# Antibody variants against a single-stranded DNA-binding protein

The target is a single-stranded DNA-binding protein from Synechococcales, possibly just one domain of it.

Target sequence: MTASITLVGRAATPLAAVFYESGSVRVTFAVTINRRRFGGPSEPFFLELWGKPAQRAHDEVQLGALIGVVGDLRMQDGKPWILVDRLEVLCAPCSDAAEVA

Starting antibody Fv, numbered sequentially along each chain: VH: EVQLQESGPSLVKPSQTLSLTCSVTGDSITDFDWSWIRKFPGNKLEYMGYIDYEGKTAYHPSLKSRISITRDTSKNQYYLQLNSVTTEDTATYYCARYNFHYWGQGTSVTVSS VL: DIVLTQSPATLSVTPGDSVSLSCRASQSVSNELHWYQQKSHESPRLLIKYASTRASGIPSRFSGSGSGTDFTLSINSVETEDFGMYFCQQILSSPVTFGGGTKLEIK

Backbone model:
């Protein structure tokens, strides 16, 4: 039905949060995987977050932060989107580059 | 993959309490918000309410006096109770994750003497 | 409650026809308007989210437009698998509400 994906990348856009009257929260932003050895960053993956992962992203993720996500990969209007199931903040944006691996 | 499945009685007598279970696999119910929706015989959809990832609830105002949504995190299930049912509560009942990408298959409930 | 009014209530068409379904909100819902298809004995299927974004796996013959209070779902060249109910939904204001539906049926 959908593909499951796990990736590590950096927040590439500011987070957009919507807080609904119901109390639900949605967060959207983009993440890129940097592959410097042969070129620049990958095309962005667009993230859609709801519930606890959304609140966590709103509270903890800054532009450039290194994050891990697990979710369902979906193609929407020709662009890769991830409906996120889990999010972990791995590193703050301005420190070491975990991407060297 | 996230899957939701409704279960419960298909027939309930008027004035009794309708009790339904939504069994969730592929997600922890403590990570997301979970909802109940029903479709009446005339194909009208009504959002009934939800339970959020912290266990807090919000209900449609028209149902607030009769509805209760609860959960059991150890079973990864959440529940609908609708008190004092009448024939007007005859519907197909769905559970769904709040983002509405994931729905159960629905369970038909008839309220009749 | 935000009332969503769908029109027409029923569309009778021949496969190959193109159709437009209307959803009008009693007050602005910005772009928080979503479209669902429901075939007999199935769950609702998300078609269009946020007024105009096609959900994953939805054929390109489906498209959505509009913002604020007036929204349109368009189906170019209806196929036999497209017959069924279509609902709009808003999530901006509590409670979440659905439109009354449009039945797309074979002529």
């Amino acid at each position: 039905m959908t593909a499951s994906i796990t990736l590590v990348g950096r927040a590439a856009t500011p987070l957009a949060a919507v807080f609904y009257e119901s109390g639900s929260v949605r967060v959207t932003f983009a993440v890129t995987i940097n592959r410097r050895r042969f070129g620049g960053p990958s095309e962005p993956f667009f993230l859609e977050l709801w519930g606890k992962p959304a609140q966590r992203a709103h509270d903890e993720v800054q532009l450039g932060a290194l994050i891990g996500v697990v979710g369902d990969l979906r193609m929407q209007d020709g662009k890769p989107w991830i409906l996120v199931d889990r999010l972990e903040v791995l590193c703050a944006p301005c420190s070491d580059a975990a991407e060297v691996a | 993959e996230v899957q939701l499945q409704e279960s419960g009685p298909s027939l309930v007598k008027p004035s009794q309490t309708l009790s339904l279970t939504c069994s969730v696999t592929g997600d922890s119910i403590t990570d997301f918000d979970w909802s109940w929706i029903r479709k009446f015989p005339g194909n009208k959809l009504e959002y009934m309410g939800y339970i959020d990832y912290e266990g807090k609830t919000a209900y449609h105002p028209s149902l607030k006096s009769r509805i209760s949504i609860t959960r059991d995190t150890s079973k990864n299930q959440y529940y609908l109770q609708l008190n004092s049912v009448t024939t007007e509560d005859t519907a197909t009942y769905y559970c769904a994750r709040y983002n509405f990408h994931y729905w159960g298959q629905g369970t038909s409930v008839t309220v009749s003497s | 409650d935000i009332v969503l009014t769908q029109s027409p209530a029923t569309l009778s068409v021949t496969p190959g026809d193109s159709v437009s379904l209307s959803c009008r909100a009693s007050q602005s819902v910005s772009n928080e308007l979503h479209w669902y298809q429901q075939k007999s004995h199935e769950s609702p299927r998300l078609l269009i989210k946020y007024a105009s974004t096609r959900a994953s796996g939805i054929p390109s013959r489906f498209s959505g437009s509009g913002s604020g209070t007036d929204f349109t779902l368009s189906i170019n060249s209806v196929e036999t698998e497209d017959f069924g109910m279509y609902f709009c939904q808003q999530i901006l204001s509590s409670p979440v509400t659905f439109g009354g539906g449009t039945k797309l049926e074979i002529k």

All structures and binding effects described here are predicted by computation rather than measured in a laboratory.

## The light chain beside target Tyr20

Q: Light Glu32, in CDR-L1, packs against target Tyr20, hydrogen-bonds to it and forms a salt bridge with target Arg26. What happens with isoleucine in place of Glu32?

A: Predicted binding is greatly reduced, so the starting design remains the parent, the design on which changes are made. No reliable bound structure emerges. Isoleucine can supply neither the charge nor the hydrogen bond, which probably explains the loss.

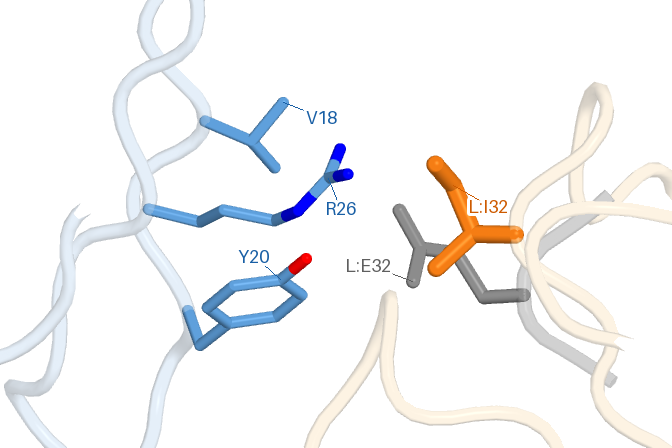
Isoleucine in place of light Glu32 near target Val18, Tyr20 and Arg26, with the old side chain gray, the new one orange and target residues blue. Throughout, dashed lines are the polar contacts of just the one model drawn; the discussion ignores those that don't recur across predictions.

## CDR-H3 and the surface around target Trp50

Q: Heavy Tyr98 rests on target Ser24 and Trp50 and hydrogen-bonds to target Ser22. What does phenylalanine in place of Tyr98 do?

A: Predicted binding is improved, and this variant becomes the parent. The ring keeps its packing without the hydrogen bond, and heavy Phe32 now also reaches target Trp50. The hydroxyl may have cost more to accommodate than its bond repaid.

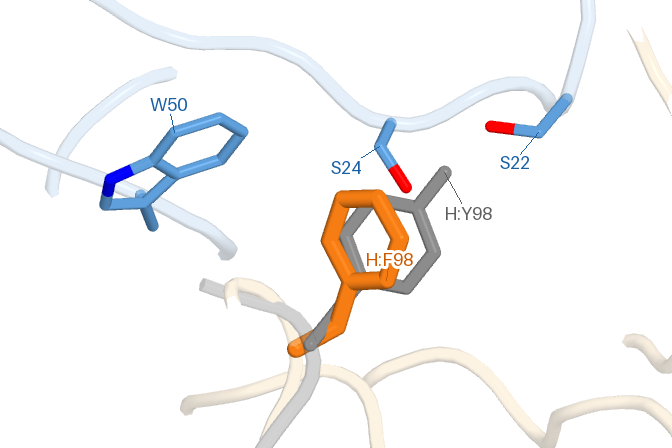
Phenylalanine in place of heavy Tyr98, with target Ser22, Ser24 and Trp50.

Q: Heavy His101 lies against target Leu83. How does tyrosine in place of His101 fare?

A: It improves predicted binding and is carried forward. Tyrosine keeps the Leu83 contact, and both packs against and hydrogen-bonds to target Glu48. Its longer reach seems to let one side chain serve a nonpolar neighbour and an acidic one.

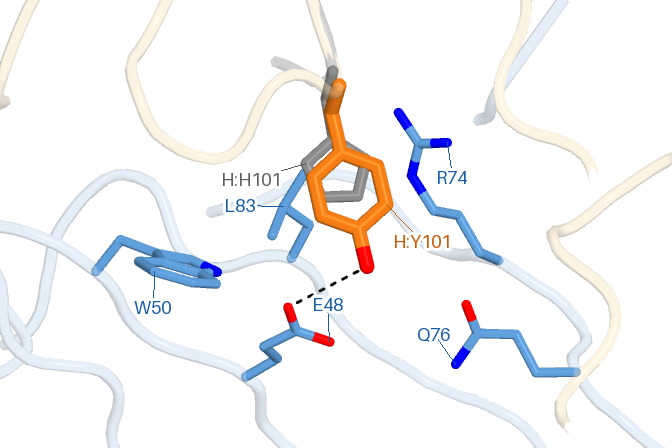
Tyrosine in place of heavy His101, with target Glu48, Trp50 and Leu83.

## The heavy-chain loops, from target Ser22 to Asp85

Q: Heavy Tyr50, in CDR-H2, packs on target Ser22 and hydrogen-bonds to its backbone. What follows from serine in place of Tyr50?

A: Predicted binding is essentially unchanged, and the parent stays. Serine makes no lasting target contact, while heavy Phe98 loses touch with target Ser22 and light Leu92 with target Tyr20. These contacts apparently contribute little.

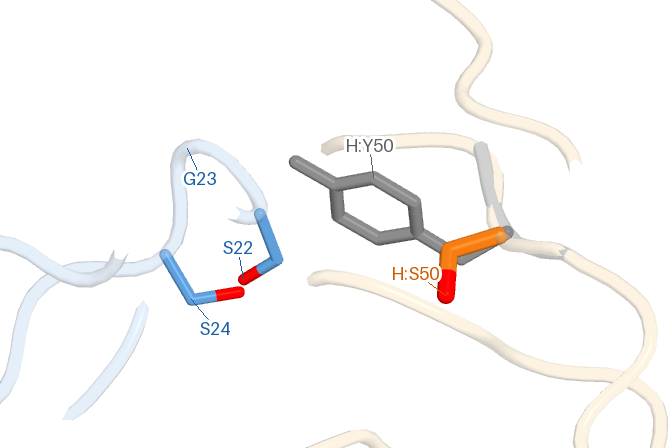
Serine in place of heavy Tyr50, with target Ser22, Gly23 and Ser24.

Q: Heavy Tyr53, in CDR-H2, covers target Gly51 and Lys52, heavy Asn99 touches target Trp50, and heavy Tyr101 spans target Glu48 and Leu83. What about asparagine in place of Tyr53, glutamine in place of Asn99 and arginine in place of Tyr101?

A: Together they sharply reduce predicted binding, and none is kept. Asn53 only grazes the target, while Gln99 still meets Trp50. Arg101 retains Leu83 but loses Glu48 and brings its positive charge against target Arg74. Lost packing and repulsion are both plausible causes, and this variant cannot separate them.

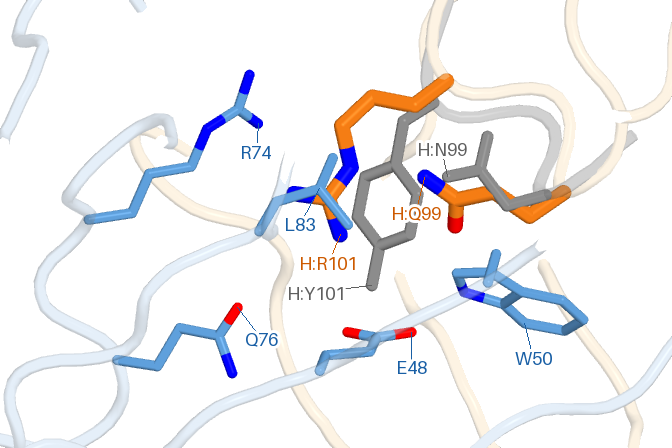
Arginine in place of heavy Tyr101 and glutamine in place of heavy Asn99, with target Glu48, Trp50, Arg74 and Leu83.

Q: Heavy Phe32, in CDR-H1, contacts target Trp50, Pro53 and Asp85. Heavy Tyr50 sits on target Ser22, and heavy Asn99 on target Trp50. What results from leucine in place of both Phe32 and Tyr50, with arginine in place of Asn99?

A: Predicted binding is greatly reduced, and the parent stands. The complex is too uncertain for its contacts to explain why. Arginine might crowd target Trp50, but no single change can be blamed.

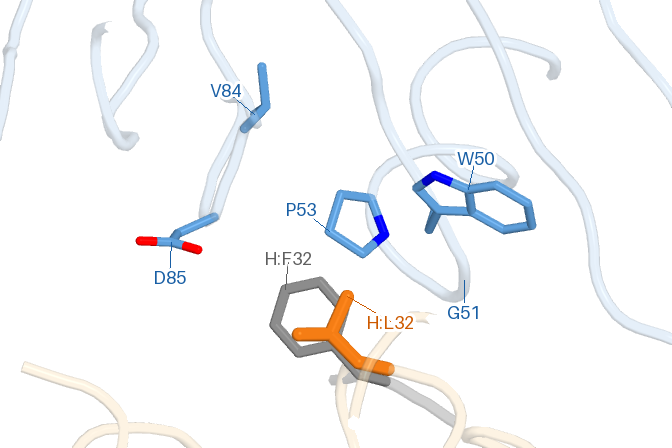
Leucine in place of heavy Phe32, with target Trp50, Pro53 and Asp85.

Q: Heavy Phe32 packs on target Trp50, Pro53 and Asp85, heavy Ala58 in CDR-H2 has no regular contact, and light Ser93 in CDR-L3 brushes target Glu21. What about glutamine in place of Phe32, histidine in place of Ala58 and glycine in place of Ser93?

A: Predicted binding is improved, and all three enter the parent. Gln32 hydrogen-bonds to the backbone of target Val84 and Asp85, and His58 to that of target Ser22. Gly93 still only skims Glu21.

Heavy Tyr50 and light Ser56 gain backbone bonds to target Ser24 and Met75 respectively, though heavy Asp33 loses its bond to Ser24. Pairing polar side chains with exposed target backbone may underlie the gain, but the credit belongs to the set.

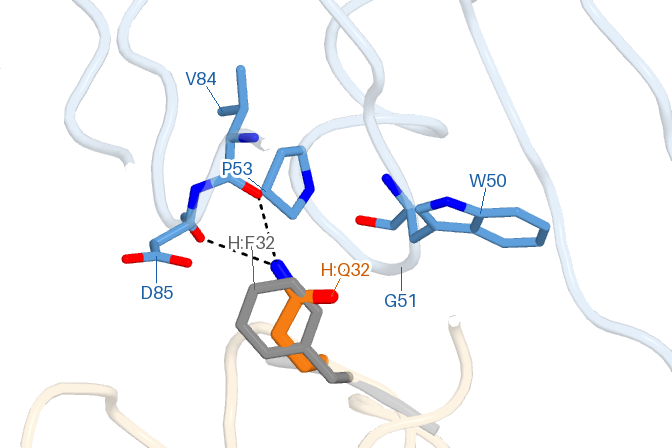
Glutamine in place of heavy Phe32, with target Trp50, Pro53, Val84 and Asp85.

Q: Heavy Asp33, in CDR-H1, now scarcely reaches target Ser24 and Gly51. Heavy Tyr53 lies on target Gly51 and Lys52, and heavy Tyr101 on target Glu48 and Leu83. What happens with glutamine in place of Asp33, methionine in place of Tyr53 and asparagine in place of Tyr101?

A: The variant is dropped, with predicted binding much reduced. Gln33 gains hydrogen bonds to target Ser22, and Met53 keeps the tyrosine's partners, but Asn101 retains only Leu83. Heavy Gln32 trades its backbone bonds at target Val84 and Asp85 for one at Trp50. The new bonds may not make up for removing two aromatic rings.

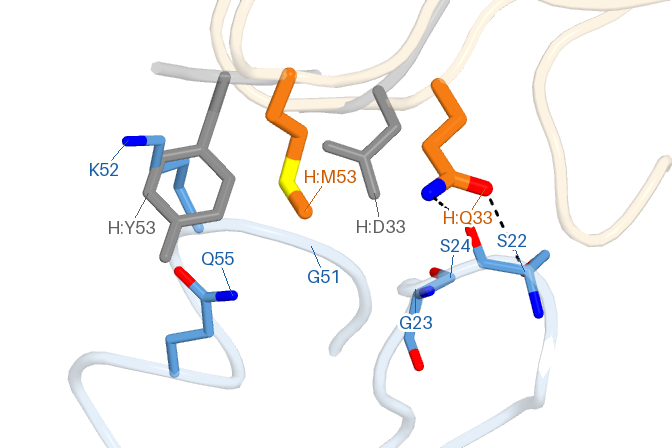
Methionine in place of heavy Tyr53 and glutamine in place of heavy Asp33, with target Ser22, Ser24, Gly51 and Lys52.

## The CDR-H3 residues and their neighbours

Q: Heavy Phe98 packs against target Ser24 and Trp50. What does methionine in place of Phe98 do?

A: It leaves predicted binding about level and is not adopted. Methionine makes only glancing contact with target Ser22 and Ser24, while light Arg54 regains a salt bridge with target Asp77. The ring's packing appears dispensable.

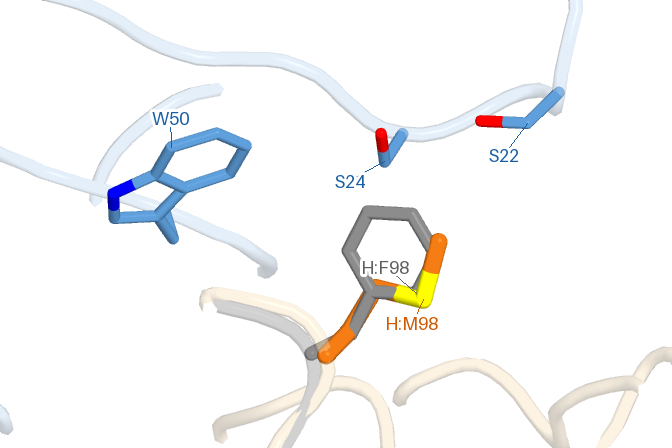
Methionine in place of heavy Phe98, with target Ser22, Ser24 and Trp50.

Q: Heavy Asn99 presses on target Trp50. What comes of glycine in place of Asn99?

A: Predicted binding is improved, making this the new parent. Glycine hardly touches Trp50. Light Arg54 pairs with target Asp77, and heavy Gln32 loses its bond to target Val84. These contacts do not readily explain the gain. Glycine may ease the loop's turn or avoid burying an amide against the tryptophan.

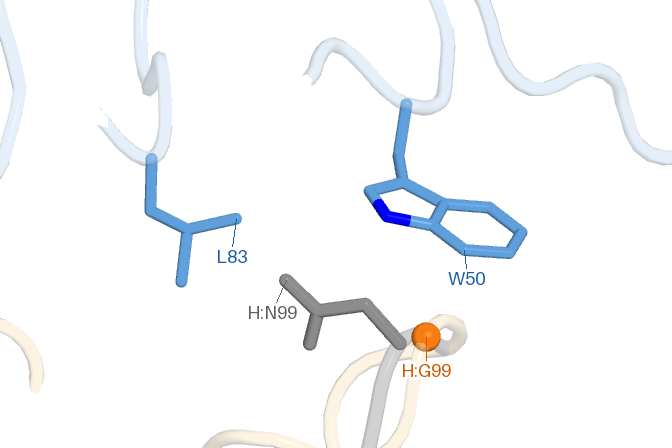
Glycine in place of heavy Asn99, with target Trp50 and Leu83.

Q: Heavy Thr30, in CDR-H1, grazes target Lys52, heavy Tyr101 engages target Glu48 and Leu83, and light Ala55, in CDR-L2, has no stable contact. What about tyrosine in place of Thr30, with leucine in place of both Tyr101 and Ala55?

A: Predicted binding is reduced, so the parent is retained. Tyr30 and Leu55 make only marginal contact. Leu101 packs on target Arg74 and Leu83 but cannot hydrogen-bond to Glu48. Heavy Asp27 gains a salt bridge with target Arg86, while light Arg54 and Ser56 lose their links to target Asp77 and Met75. The missing Glu48 bond is one suspect among several.

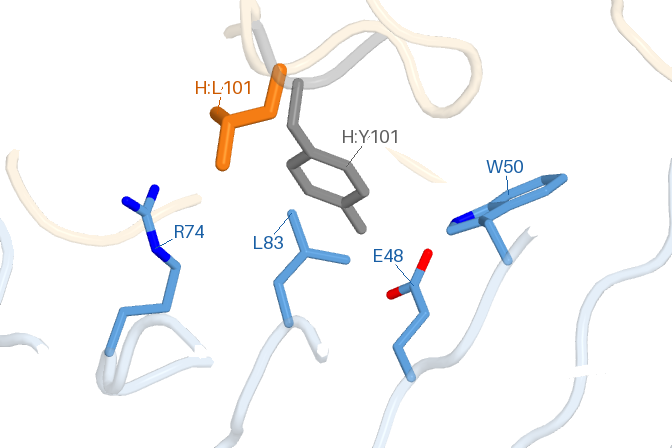
Leucine in place of heavy Tyr101, with target Glu48, Arg74 and Leu83.

## The patch at target Gly51 and Lys52

Q: Heavy Tyr53 lies across target Gly51 and Lys52. How does valine in place of Tyr53 fare?

A: This one change greatly reduces predicted binding and is discarded. Valine touches the same two residues, but heavy Gln32 and His58 lose their backbone bonds to target Asp85 and Ser22. A broad ring probably covers the glycine and the lysine's carbon chain in a way that steadies the surrounding loops. That would also fit the variants carrying asparagine or methionine here.

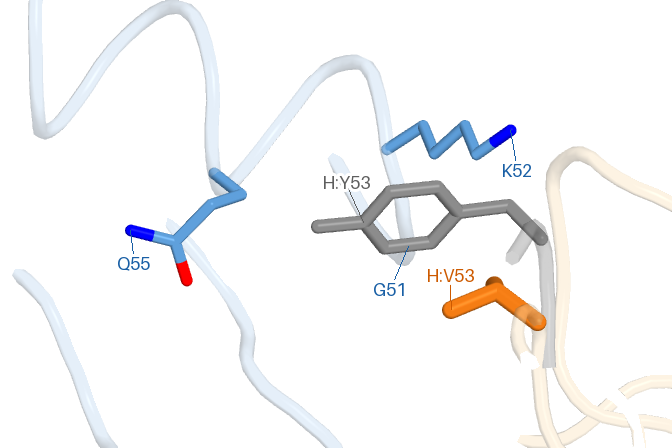
Valine in place of heavy Tyr53, with target Gly51, Lys52 and Gln55.

## Around target Arg74, Ser22 and Asp85

Q: Heavy Tyr102, in CDR-H3, hydrogen-bonds to target Asp72 and Arg74 and packs on target Leu83. What happens with isoleucine in place of Tyr102?

A: Predicted binding is unchanged, and the parent keeps its tyrosine. Isoleucine forms neither bond and barely reaches Leu83. Water may satisfy those charged residues about as well as the hydroxyl does.

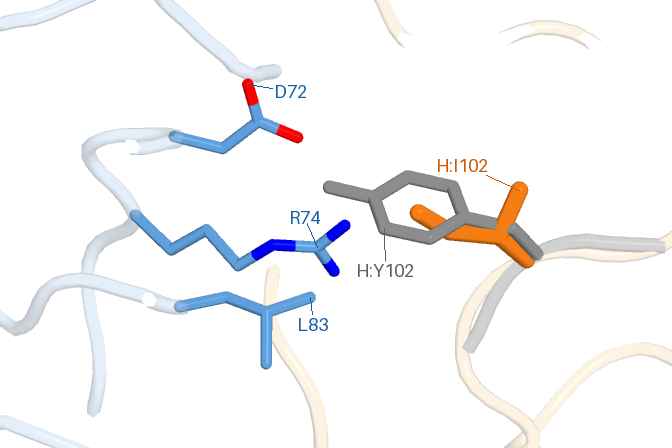
Isoleucine in place of heavy Tyr102, with target Asp72, Arg74 and Leu83.

Q: Heavy Tyr50 bonds to the backbone of target Ser22 and Ser24, heavy His58 to that of Ser22, and heavy Phe98 packs on target Ser24 and Trp50. What about proline in place of Tyr50, asparagine in place of His58 and glycine in place of Phe98?

A: Predicted binding holds about steady, and the changes are not taken up. Pro50 has no consistent contact and Gly98 only brushes Trp50. Asn58 preserves the Ser22 bond, and light Ser94 gains packing on that same target residue. Neither large ring seems essential, although compensation within the set is possible.

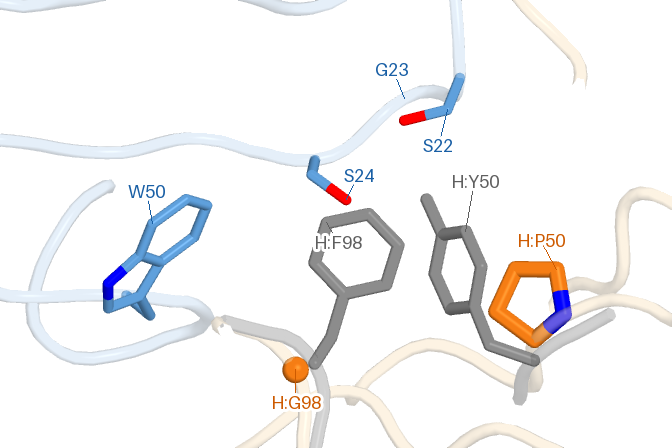
Proline in place of heavy Tyr50 and glycine in place of heavy Phe98, with target Ser22, Ser24 and Trp50.

Q: Light Ser56, in CDR-L2, touches target Arg74 and hydrogen-bonds to the backbone of target Met75. What does glutamate in place of Ser56 do?

A: The parent stays, since predicted binding is much the same. Glutamate keeps both contacts, and heavy Asp33 recovers its bond to target Ser24. No salt bridge with Arg74 appears, suggesting that a nearby opposite charge is not enough.

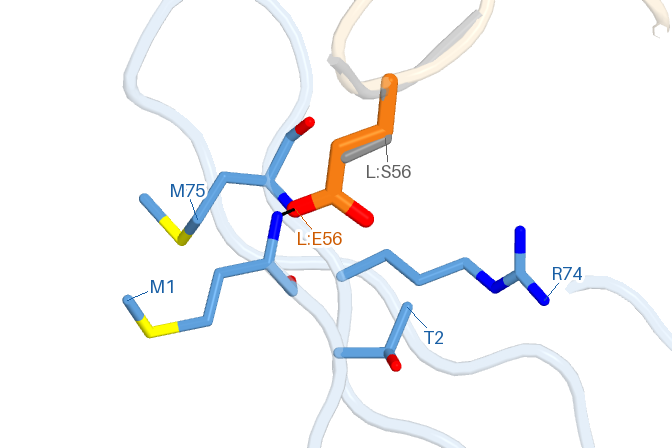
Glutamate in place of light Ser56, with target Arg74 and Met75.

Q: Heavy Phe98 sits against target Ser24 and Trp50. What follows from histidine in place of Phe98?

A: Predicted binding is unchanged, and phenylalanine remains. Histidine packs on Trp50 and hydrogen-bonds to Ser24, while heavy Gln32 regains its bond to target Val84. The new bonds may merely repay the cost of shedding water.

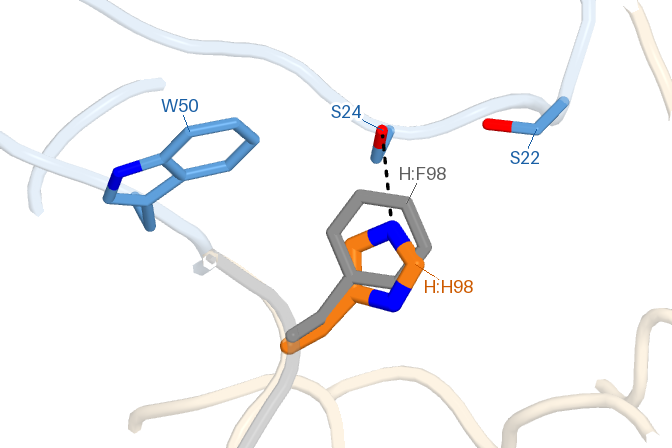
Histidine in place of heavy Phe98, with target Ser22, Ser24 and Trp50.

Q: Heavy Gln32 hydrogen-bonds to the backbone of target Asp85. How does tryptophan in place of Gln32 fare?

A: It reduces predicted binding and is set aside. Tryptophan packs on target Trp50, Pro53 and Asp85, as the original phenylalanine did, but the backbone bond is gone. So are heavy Arg97's salt bridge with Asp85 and light Ser56's bond to target Met75. The bulky ring likely disrupts polar pairings worth more than its packing.

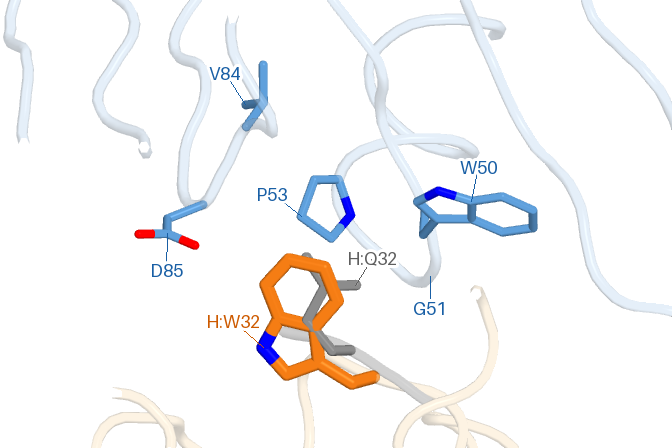
Tryptophan in place of heavy Gln32, with target Trp50, Pro53 and Asp85.

Q: Heavy Tyr102 links target Asp72, Arg74 and Leu83. What about lysine in place of Tyr102?

A: Predicted binding is about the same, and the parent is kept. Lysine forms a salt bridge with Asp72 but also sits near the positive Arg74, so attraction and repulsion may cancel.

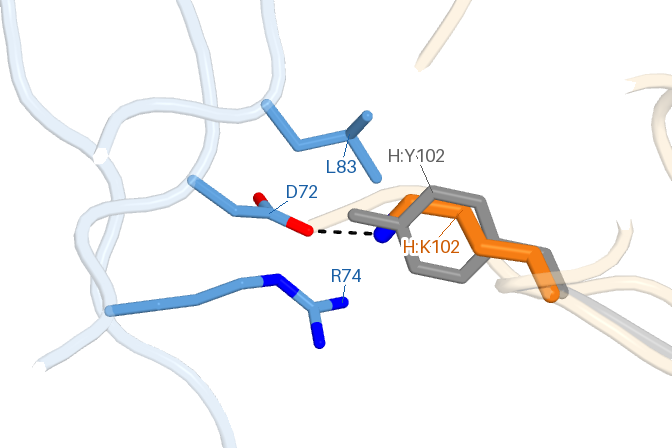
Lysine in place of heavy Tyr102, with target Asp72, Arg74 and Leu83.

## What the target wants

The best design is the parent that gained heavy Gly99. It also carries heavy Gln32, His58, Phe98 and Tyr101 and light Gly93. Its interface is confidently modelled, and predicted binding is greatly improved over the start.

Final sequence: VH: EVQLQESGPSLVKPSQTLSLTCSVTGDSITDQDWSWIRKFPGNKLEYMGYIDYEGKTHYHPSLKSRISITRDTSKNQYYLQLNSVTTEDTATYYCARFGFYYWGQGTSVTVSS VL: DIVLTQSPATLSVTPGDSVSLSCRASQSVSNELHWYQQKSHESPRLLIKYASTRASGIPSRFSGSGSGTDFTLSINSVETEDFGMYFCQQILGSPVTFGGGTKLEIK

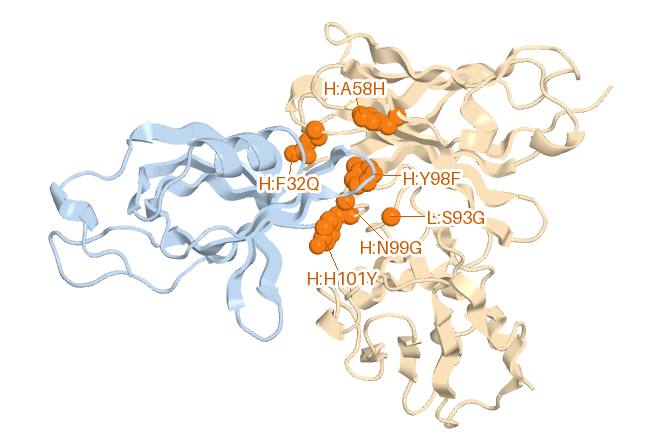
The final complex, with the target pale blue, the binder pale orange and side chains that differ from the start as orange spheres.

The predictions favor three anchors: glutamate at light 32 for target Tyr20 and Arg26, tyrosine at heavy 53 over target Gly51 and Lys52, and tyrosine at heavy 101 between target Glu48 and Leu83. They also favor glycine at heavy 99 beside target Trp50, and glutamine over tryptophan at heavy 32, where it reaches the backbone of target Asp85 and leaves heavy Arg97's salt bridge intact.

There is more freedom at heavy 50, heavy 102 and light 56. Heavy 98 accepts several side chains, though phenylalanine is preferred to tyrosine. The predictions argue against a nonpolar residue at light 32, a small one at heavy 53 and a bulky ring at heavy 32. Less certainly, because these were tried only in combinations, they discourage long side chains at heavy 99 and giving up the Glu48 bond at heavy 101.